# Designing a minibinder for the decorator protein

Decorator protein target: MTKQNHYPYPSLAGNVDLGSFEPTYVFAGEKQIVTQAFPVGATALVQYQAVALDAAFKLVPHNPAASDTTKVMVGVTTLAAPANSSVGIYTSAFLNHEVVVWDASLDTFEKRRAAALSCEVDIGKVTY

Starting binder: GHKHIHPESPIAEIEIDDYRYAFMAQQLNPKDPRRLHVEIVKIDKKGNQQVHAVSVDAKPGKPTTVRYEDLSFSFTPKQ

Structure prediction before any mutation:
Amino acid sequence: MTKQNHYPYPSLAGNVDLGSFEPTYVFAGEKQIVTQAFPVGATALVQYQAVALDAAFKLVPHNPAASDTTKVMVGVTTLAAPANSSVGIYTSAFLNHEVVVWDASLDTFEKRRAAALSCEVDIGKVTY
Amino acid sequence: GHKHIHPESPIAEIEIDDYRYAFMAQQLNPKDPRRLHVEIVKIDKKGNQQVHAVSVDAKPGKPTTVRYEDLSFSFTPKQ
Repeated sequence: MTKQNHYPYPSLAGNVDLGSFEPTYVFAGEKQIVTQAFPVGATALVQYQAVALDAAFKLVPHNPAASDTTKVMVGVTTLAAPANSSVGIYTSAFLNHEVVVWDASLDTFEKRRAAALSCEVDIGKVTY
Repeated sequence: GHKHIHPESPIAEIEIDDYRYAFMAQQLNPKDPRRLHVEIVKIDKKGNQQVHAVSVDAKPGKPTTVRYEDLSFSFTPKQ
């Protein structure tokens, strides 16, 4: 009655070998990293895009020129996502400002850092 | 001139059953190449994402394994 297959691995089909790769410099330093999923609005999002919420609480690209809630940055996407899906965003992190996809008007570090003050994503420089 | 740098995070994707899994590894601290932030994103057929994240200590050139659900993701960070 004691014969059980006790495999410490869940299955052989569950092993994924990704090979070698070069990790990127997304973070400007250590801060607690928090990701949360949000619904995506009518516009597909790219990886590392600065985002805001529309009136329906769905993610849209952050628009600093808007007169509505979309002028208020809430986070940065972790990955690209199609319209009308959901995507994980960093709601807390210390990000390299050069990795983030900003509205074209936010073309200096100071403008980008100021835009991010509305959320817990801090913006920094990587000086290698 | 201006610069918007979109460094492509190396993304490995694999489809298993009805899900795609995207794997990313990033330097957690620019001054410490051995500490990595690893993200595994589970993506359903509608594109909905669930992010799993973990910090690992890794040695460049040596295999490192990260587990998520019943999957093991092995990778070798470059030197």

All structures and changes in binding described here are a computer model's predictions, not measurements.

## Design 1: A22V+A25V+S74T

Q: Binder A22 grazes target L79, A25 rests against target F21 and pairs backbones with T24, and S74 pairs with target V16 and L18. What do branched side chains do at these strand positions?

A: They are predicted to be tolerated, and the starting binder remains the incumbent, the best design so far. Binder V22 now packs against target L79, V25 also reaches target P23, and the backbone hydrogen bonds persist, all without a clear gain.

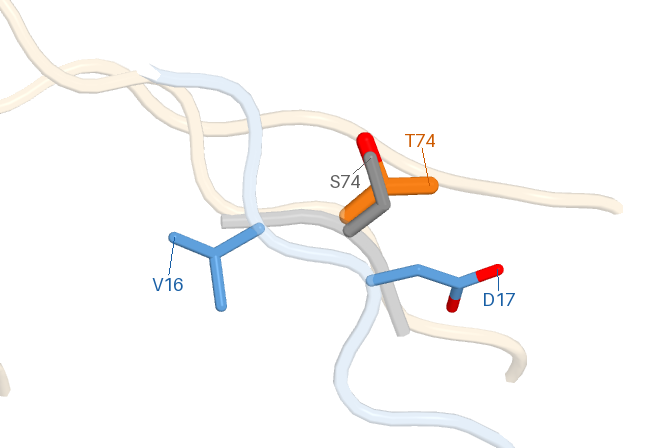
Binder S74T beside target V16 and D17, with the old side chain gray, the new one orange and target residues blue. Each close-up shows one of several predicted models, with close polar atoms joined by dashes; some don't hold up in repeat predictions, and the text doesn't count them.

## Design 2: L71F

Q: Binder strand residue L71 lies against target G14. How does an aromatic ring compare?

A: It comes out level in the prediction and is not kept. The ring touches target S11 as well as G14, but glycine has no side chain and probably offers it little surface to bury.

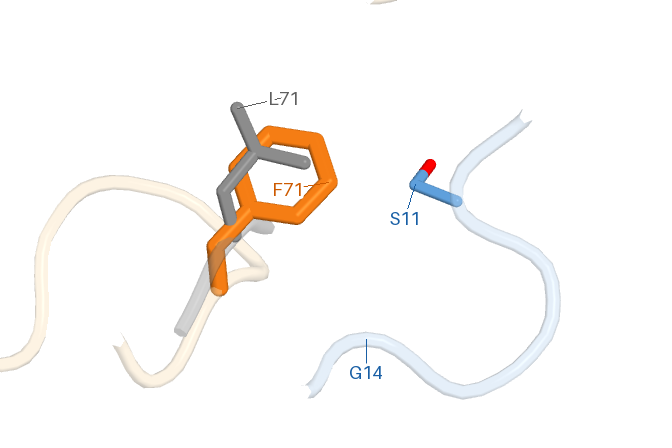
Binder L71F with target S11 and G14.

## Design 3: I5M+L36V+H37Y+K46H

Q: In the binder's loops, I5 contacts target E98 and K46 brushes target P82 and S85. On a strand, L36 meets target P23 and H37 meets target F27 and I33. What follows from replacing all four?

A: The set is expected to hurt binding and is dropped. Binder M5 loses target E98 and only skims V99, while the other positions keep their partners. Looser loop packing may contribute, though no substitution is tested alone.

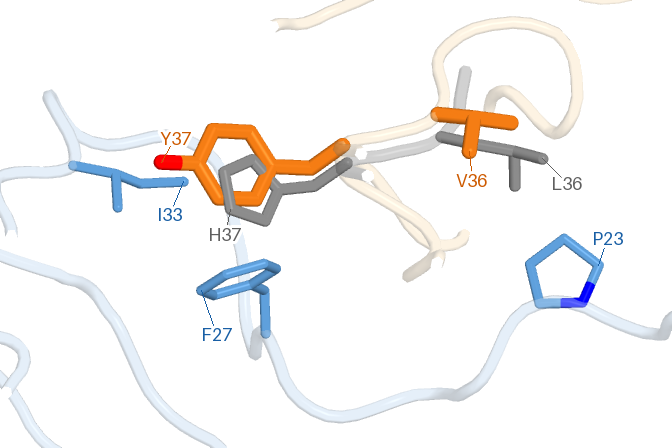
Binder H37Y+L36V with target P23, F27 and I33.

## Design 4: E8A+A25G+R67V+L71M

Q: Binder loop residue E8 grazes target T24. On the strands, A25 contacts target F21 and T24, R67 has no steady partner, and L71 meets target G14. How does this combination fare?

A: It comes out behind the incumbent in the prediction. Binder G25 keeps its backbone bond, but both it and binder F23 lose target F21, and M71 scarcely reaches target G14. Reduced hydrophobic packing and glycine's flexibility are plausible causes.

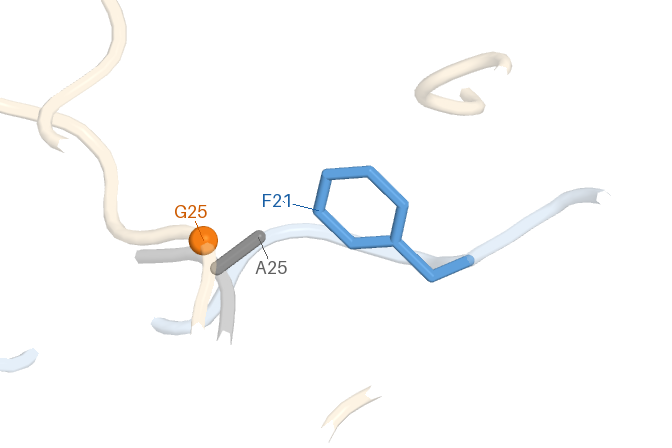
Binder A25G with target F21.

## Design 5: H37W

Q: Binder H37 sits against target F27 and I33. What does a larger ring change?

A: The calculation shows no real preference, so histidine stays. Tryptophan meets the same hydrophobic pair, suggesting that there is room here but little reward for filling it.

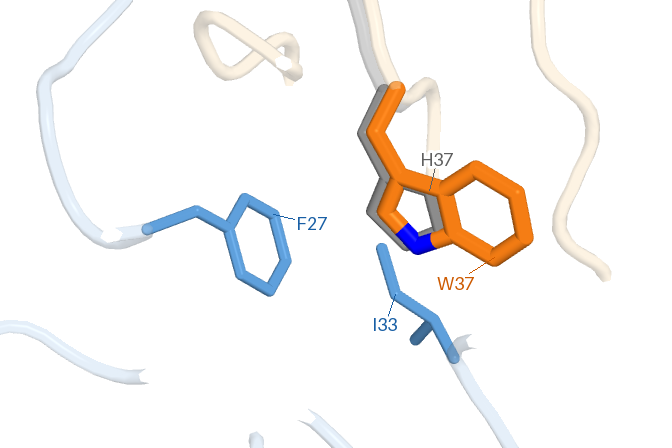
Binder H37W with target F27 and I33.

## Design 6: A22L+M24H+L36R

Q: Binder A22 brushes target L79, nearby strand residue M24 packs against it, and L36 contacts target P23. What happens with leucine, histidine and arginine in their places?

A: The calculation strongly disfavors the design, and the incumbent stands. The binder cannot be placed reliably, so there are no contacts to explain the result.

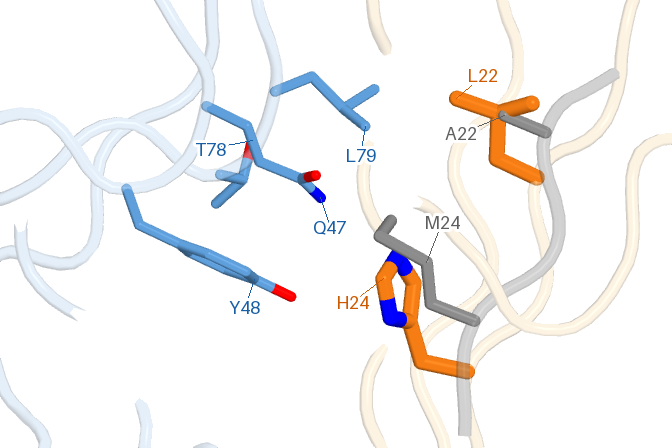
Binder M24H+A22L with target Q47, Y48, T78 and L79.

## Design 7: Q49L

Q: Binder strand residue Q49 nestles against target L79, S86 and V87. Its side chain hydrogen-bonds to the backbone of target A80, and its backbone to target S86. How does leucine compare?

A: Leucine is predicted to be severely damaging and is discarded. It touches target A37, S86 and V87 but loses L79 and the hydrogen bonds. Binder E39 also lets go of target Y90, and binder N48 loses its bond to target S86. Glutamine's amide probably anchors this region in a way a nonpolar side chain cannot.

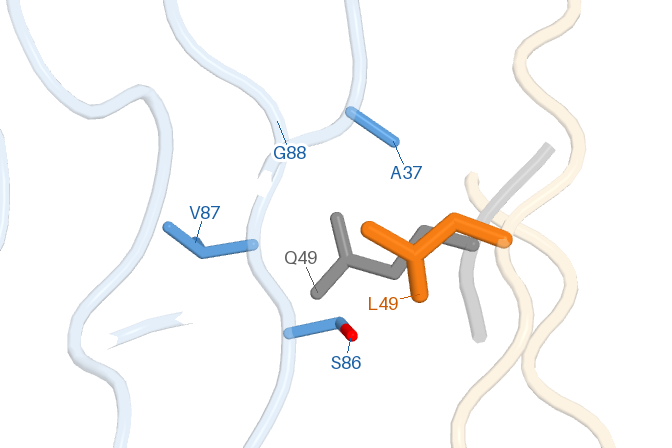
Binder Q49L with target A37, S86, V87 and G88, the old binder overlaid on the new pose.

## Design 8: N48F+Q49F+L71M

Q: Binder N48 hydrogen-bonds to the backbone of target S86, Q49 bonds to target A80 and S86, and L71 touches target G14. What do two rings and a methionine do?

A: This design comes out far behind in the prediction and is set aside. Binder F49 still packs against target L79, S86 and V87, but positions 48 and 49 lose their hydrogen bonds. The salt bridge from binder R35 to target E30 also disappears. As with Q49L, packing seems a poor replacement for polar bonds.

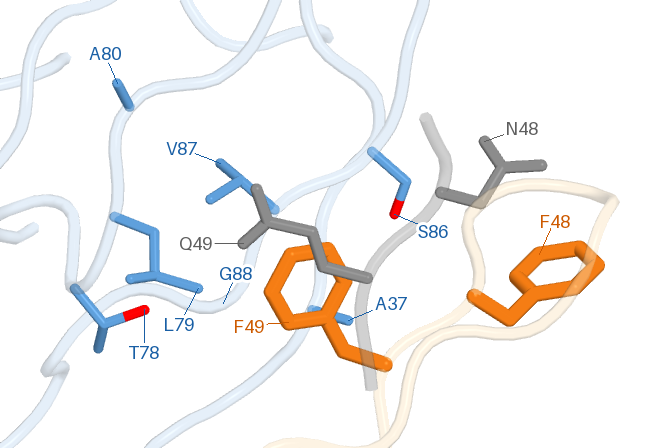
Binder Q49F+N48F with target residues including L79, A80, S86 and V87.

## Design 9: S9H+I14Y+K31Y+Q49L

Q: In the binder's loops, S9 touches target Y48 and K31 has no steady partner. Strand residue I14 meets target V16, and Q49 bonds to target A80 and S86. How does Q49L fare with three added rings?

A: The combination is expected to hurt binding greatly, leaving the incumbent in place. No dependable pose emerges. Q49L is a likely contributor given its result alone, though the others may add to the loss.

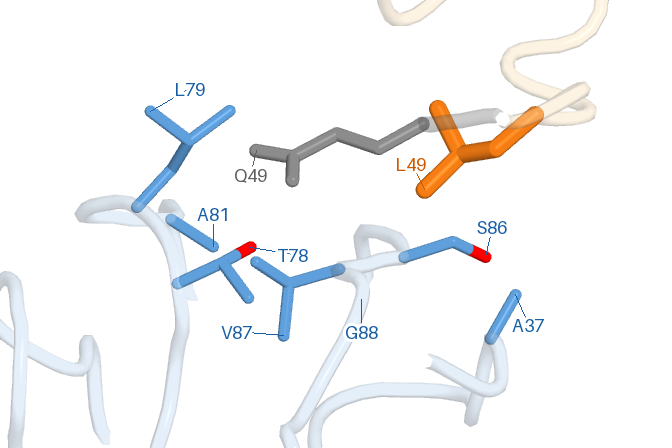
Binder Q49L with target residues including L79, S86 and V87.

## Design 10: I5Y+V41T+K78M

Q: Binder loop residue I5 contacts target E98, and strand residue V41 meets target L79. Near the binder's end, K78 lies along target S20, F21 and E22. What is the effect of changing all three?

A: The design is favored by the calculation and becomes the incumbent. Binder Y5 meets target Y25 and V99, T41 retains target L79, and M78 keeps target S20 and F21, including the backbone bond to F21. Tyrosine's new packing could explain the gain, but its share is not isolated.

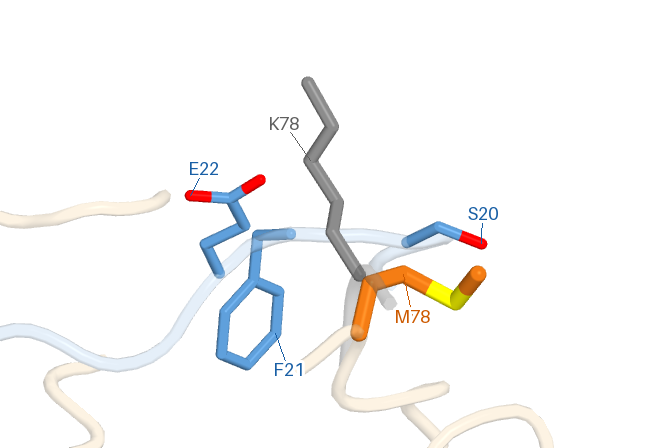
Binder K78M with target S20, F21 and E22.

## Design 11: M24K+Q27A+L36Q+P77L

Q: In the new incumbent, M24 only grazes target T24, Q47 and Y48. On the same strand, Q27 touches target P23 and Y25 and pairs backbones with T24. Binder L36 and loop residue P77 both meet target P23. How does this set compare?

A: It comes out ahead in the prediction, and all four substitutions are carried forward. Binder K24 hydrogen-bonds to target Y48 and the T78 backbone while packing against L79. Binder A27 keeps its backbone bond, although A25 loses its own. Binder Q36 leaves the interface, and binder L77 and P33 cover target P23. Lysine's long stem and charged tip plausibly suit its mixed nonpolar and polar surroundings, but the credit belongs to the set.

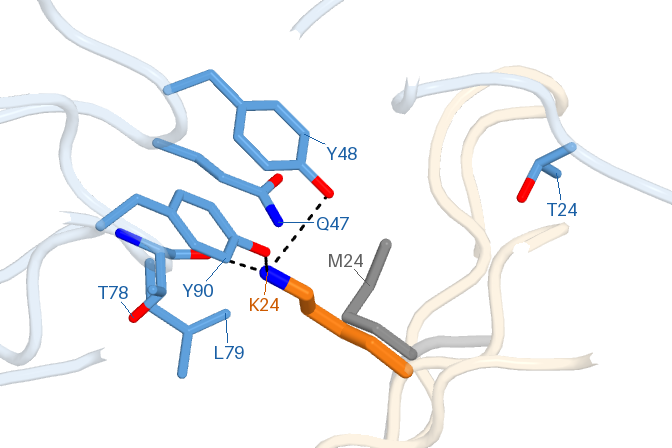
Binder M24K with target residues including Y48, T78, L79 and Y90.

## Design 12: M78K

Q: Binder M78 now rests along target S20, F21 and E22 and pairs backbones with F21. What if lysine returns?

A: Predicted binding hardly moves, and methionine stays. Lysine makes the same contacts, which suggests that design 10 owes more to I5Y, V41T or both.

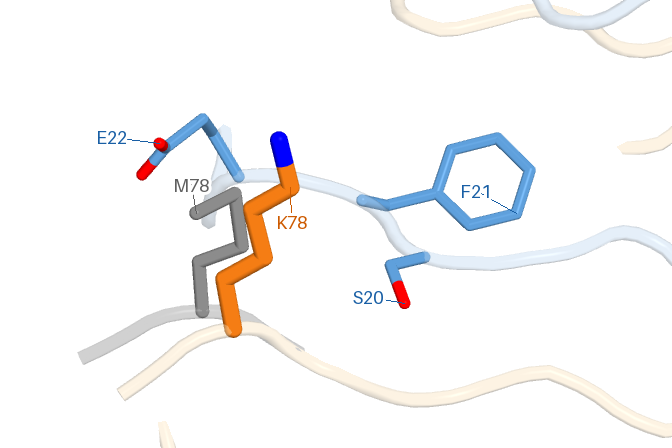
Binder M78K with target S20, F21 and E22.

## Design 13: Q26M

Q: Binder strand residue Q26 lies against target V26 and F27 and hydrogen-bonds to target Y48. What does methionine do here?

A: The substitution is predicted to be advantageous and joins the incumbent. Methionine gives up the hydrogen bond but keeps both hydrophobic partners, while binder K24 gains packing against target Y48. A flexible nonpolar chain probably suits this patch better than an amide, which is costly to remove from water.

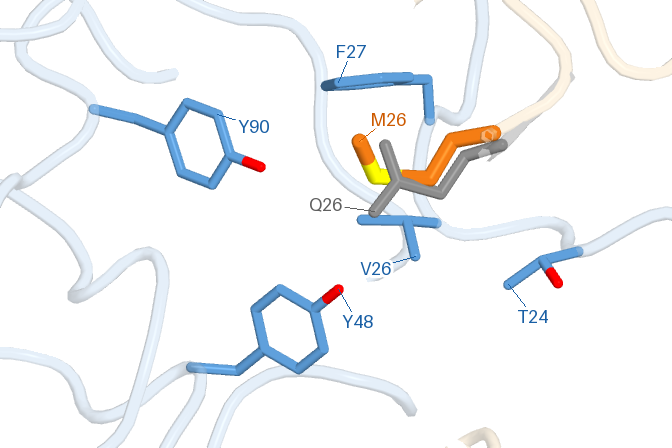
Binder Q26M with target residues including V26, F27 and Y48.

## Design 14: E39R+N48D+L71F

Q: Binder strand residue E39 touches and hydrogen-bonds to target Y90, N48 bonds to the backbone of target S86, and L71 meets target G14. What comes of two charge changes and a ring?

A: They are heavily disfavored by the calculation and are not kept. The binder shifts, with F71 moving to target P10, though D48 keeps its bond. Binder R39 bonds to target Y90 and the T78 backbone, while binder K24 loses its bonds to both. The two positive side chains may be competing for one site.

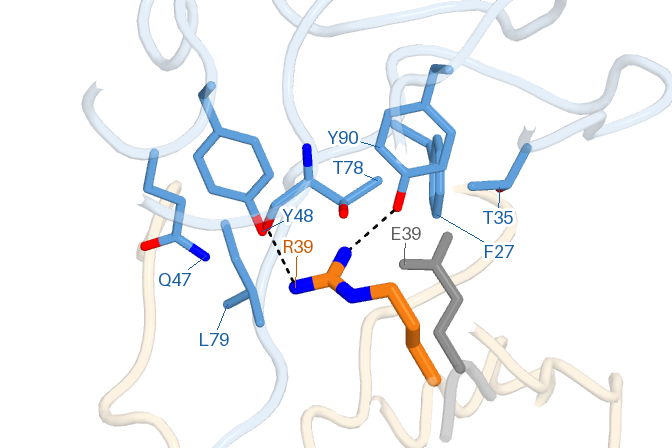
Binder E39R with target residues including Y48, T78 and Y90.

## Design 15: S72M

Q: Binder strand residue S72 pairs backbones with target G14 and V16 and touches N15. Does a longer side chain matter?

A: It is expected neither to help nor to hurt, so serine stays. Methionine keeps the same contacts, probably because the backbone does most of the work here.

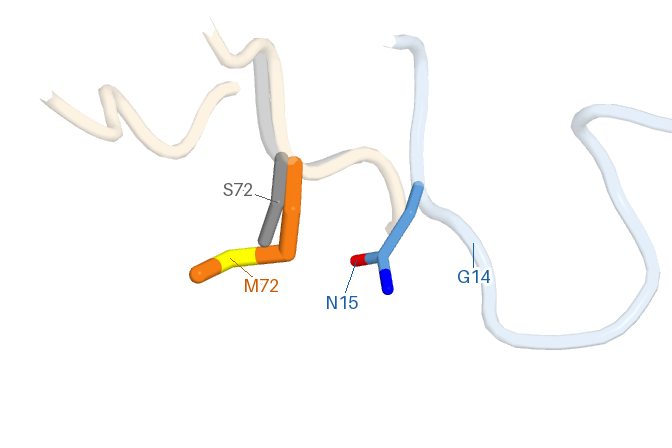
Binder S72M with target G14 and N15.

## Design 16: S72T

Q: What about threonine in place of binder S72, alongside target G14, N15 and V16?

A: The prediction is again about even, and the incumbent is unchanged. Contact with target N15 lapses but the backbone bonds hold, consistent with a minor role for this side chain.

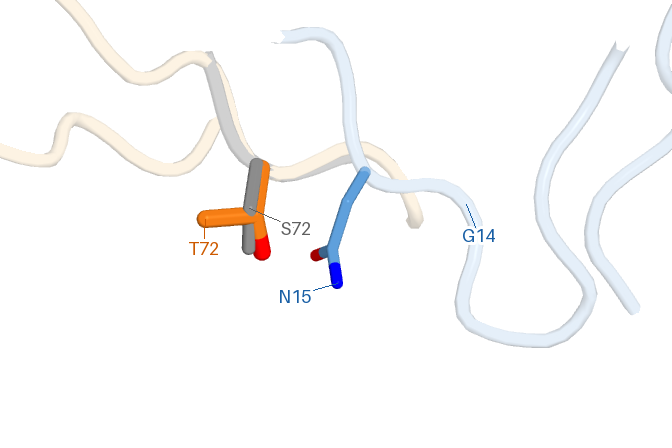
Binder S72T with target G14 and N15.

## Design 17: M26V+G47M+S72V+T76N

Q: On the binder's strands, M26 contacts target V26 and F27, G47 skims target P82, S85 and S86, and S72 pairs with target G14 and V16. Loop residue T76 pairs with target G19 and F21 and touches S20. How do these four substitutions fare?

A: Together they fall far behind in the prediction and are dropped. With no trustworthy pose, the contacts cannot show which is responsible.

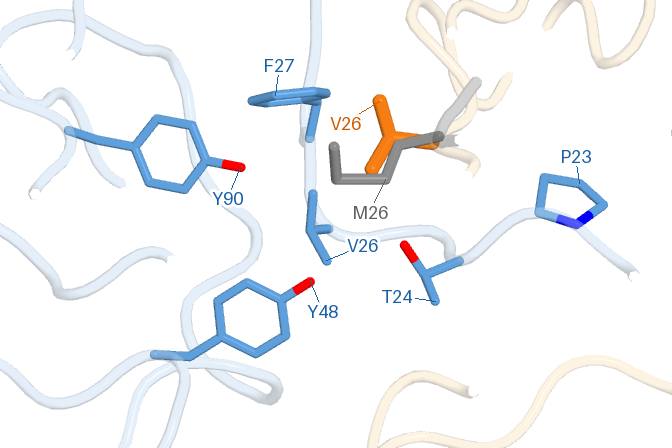
Binder M26V with target residues including V26, F27 and Y48.

## The best design overall

Design 13 is the best, far ahead of the start in predicted binding and with a confidently modelled interface. It carries I5Y+M24K+Q26M+Q27A+L36Q+V41T+P77L+K78M.

Final binder: GHKHYHPESPIAEIEIDDYRYAFKAMALNPKDPRRQHVEITKIDKKGNQQVHAVSVDAKPGKPTTVRYEDLSFSFTLMQ

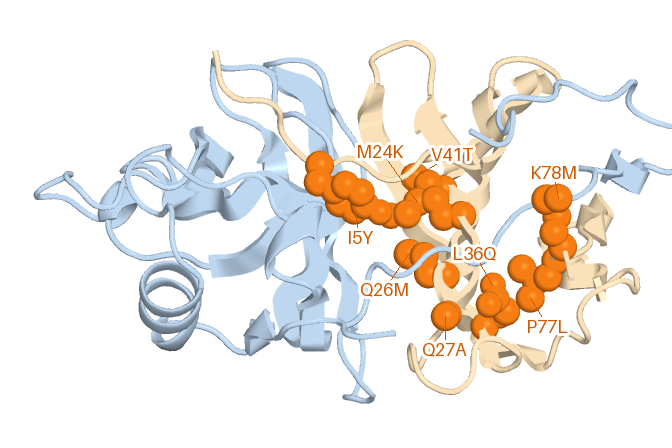
The whole final complex, with the target pale blue, the binder pale orange and side chains that differ from the start as orange spheres.

## What this target wants from a binder

The predictions favor backbone pairing from binder positions 72, 74, 76 and 78 along the target stretch from G14 to F21. Side chains at 72, 74 and 78 allow some variation, while hydrophobic binder I14, F23, F73 and F75 cover target V16, L18 and F21.

The calculation prefers methionine to glutamine at binder position 26, against target V26 and F27. Nearby, binder K24 bonds to target Y48, T78 and Y90, and binder E39 also holds Y90. Binder position 49 favors glutamine, whose amide reaches the target backbone. Lysine at 24 and tyrosine at 5 belong to favored combinations, though neither is tested alone.

The clearest thing to avoid is a nonpolar replacement for binder Q49. Arginine at 39 beside K24 and glycine at 25 are also suspect, on evidence from combined substitutions. Larger aromatic side chains at binder positions 37 and 71 bring no predicted gain.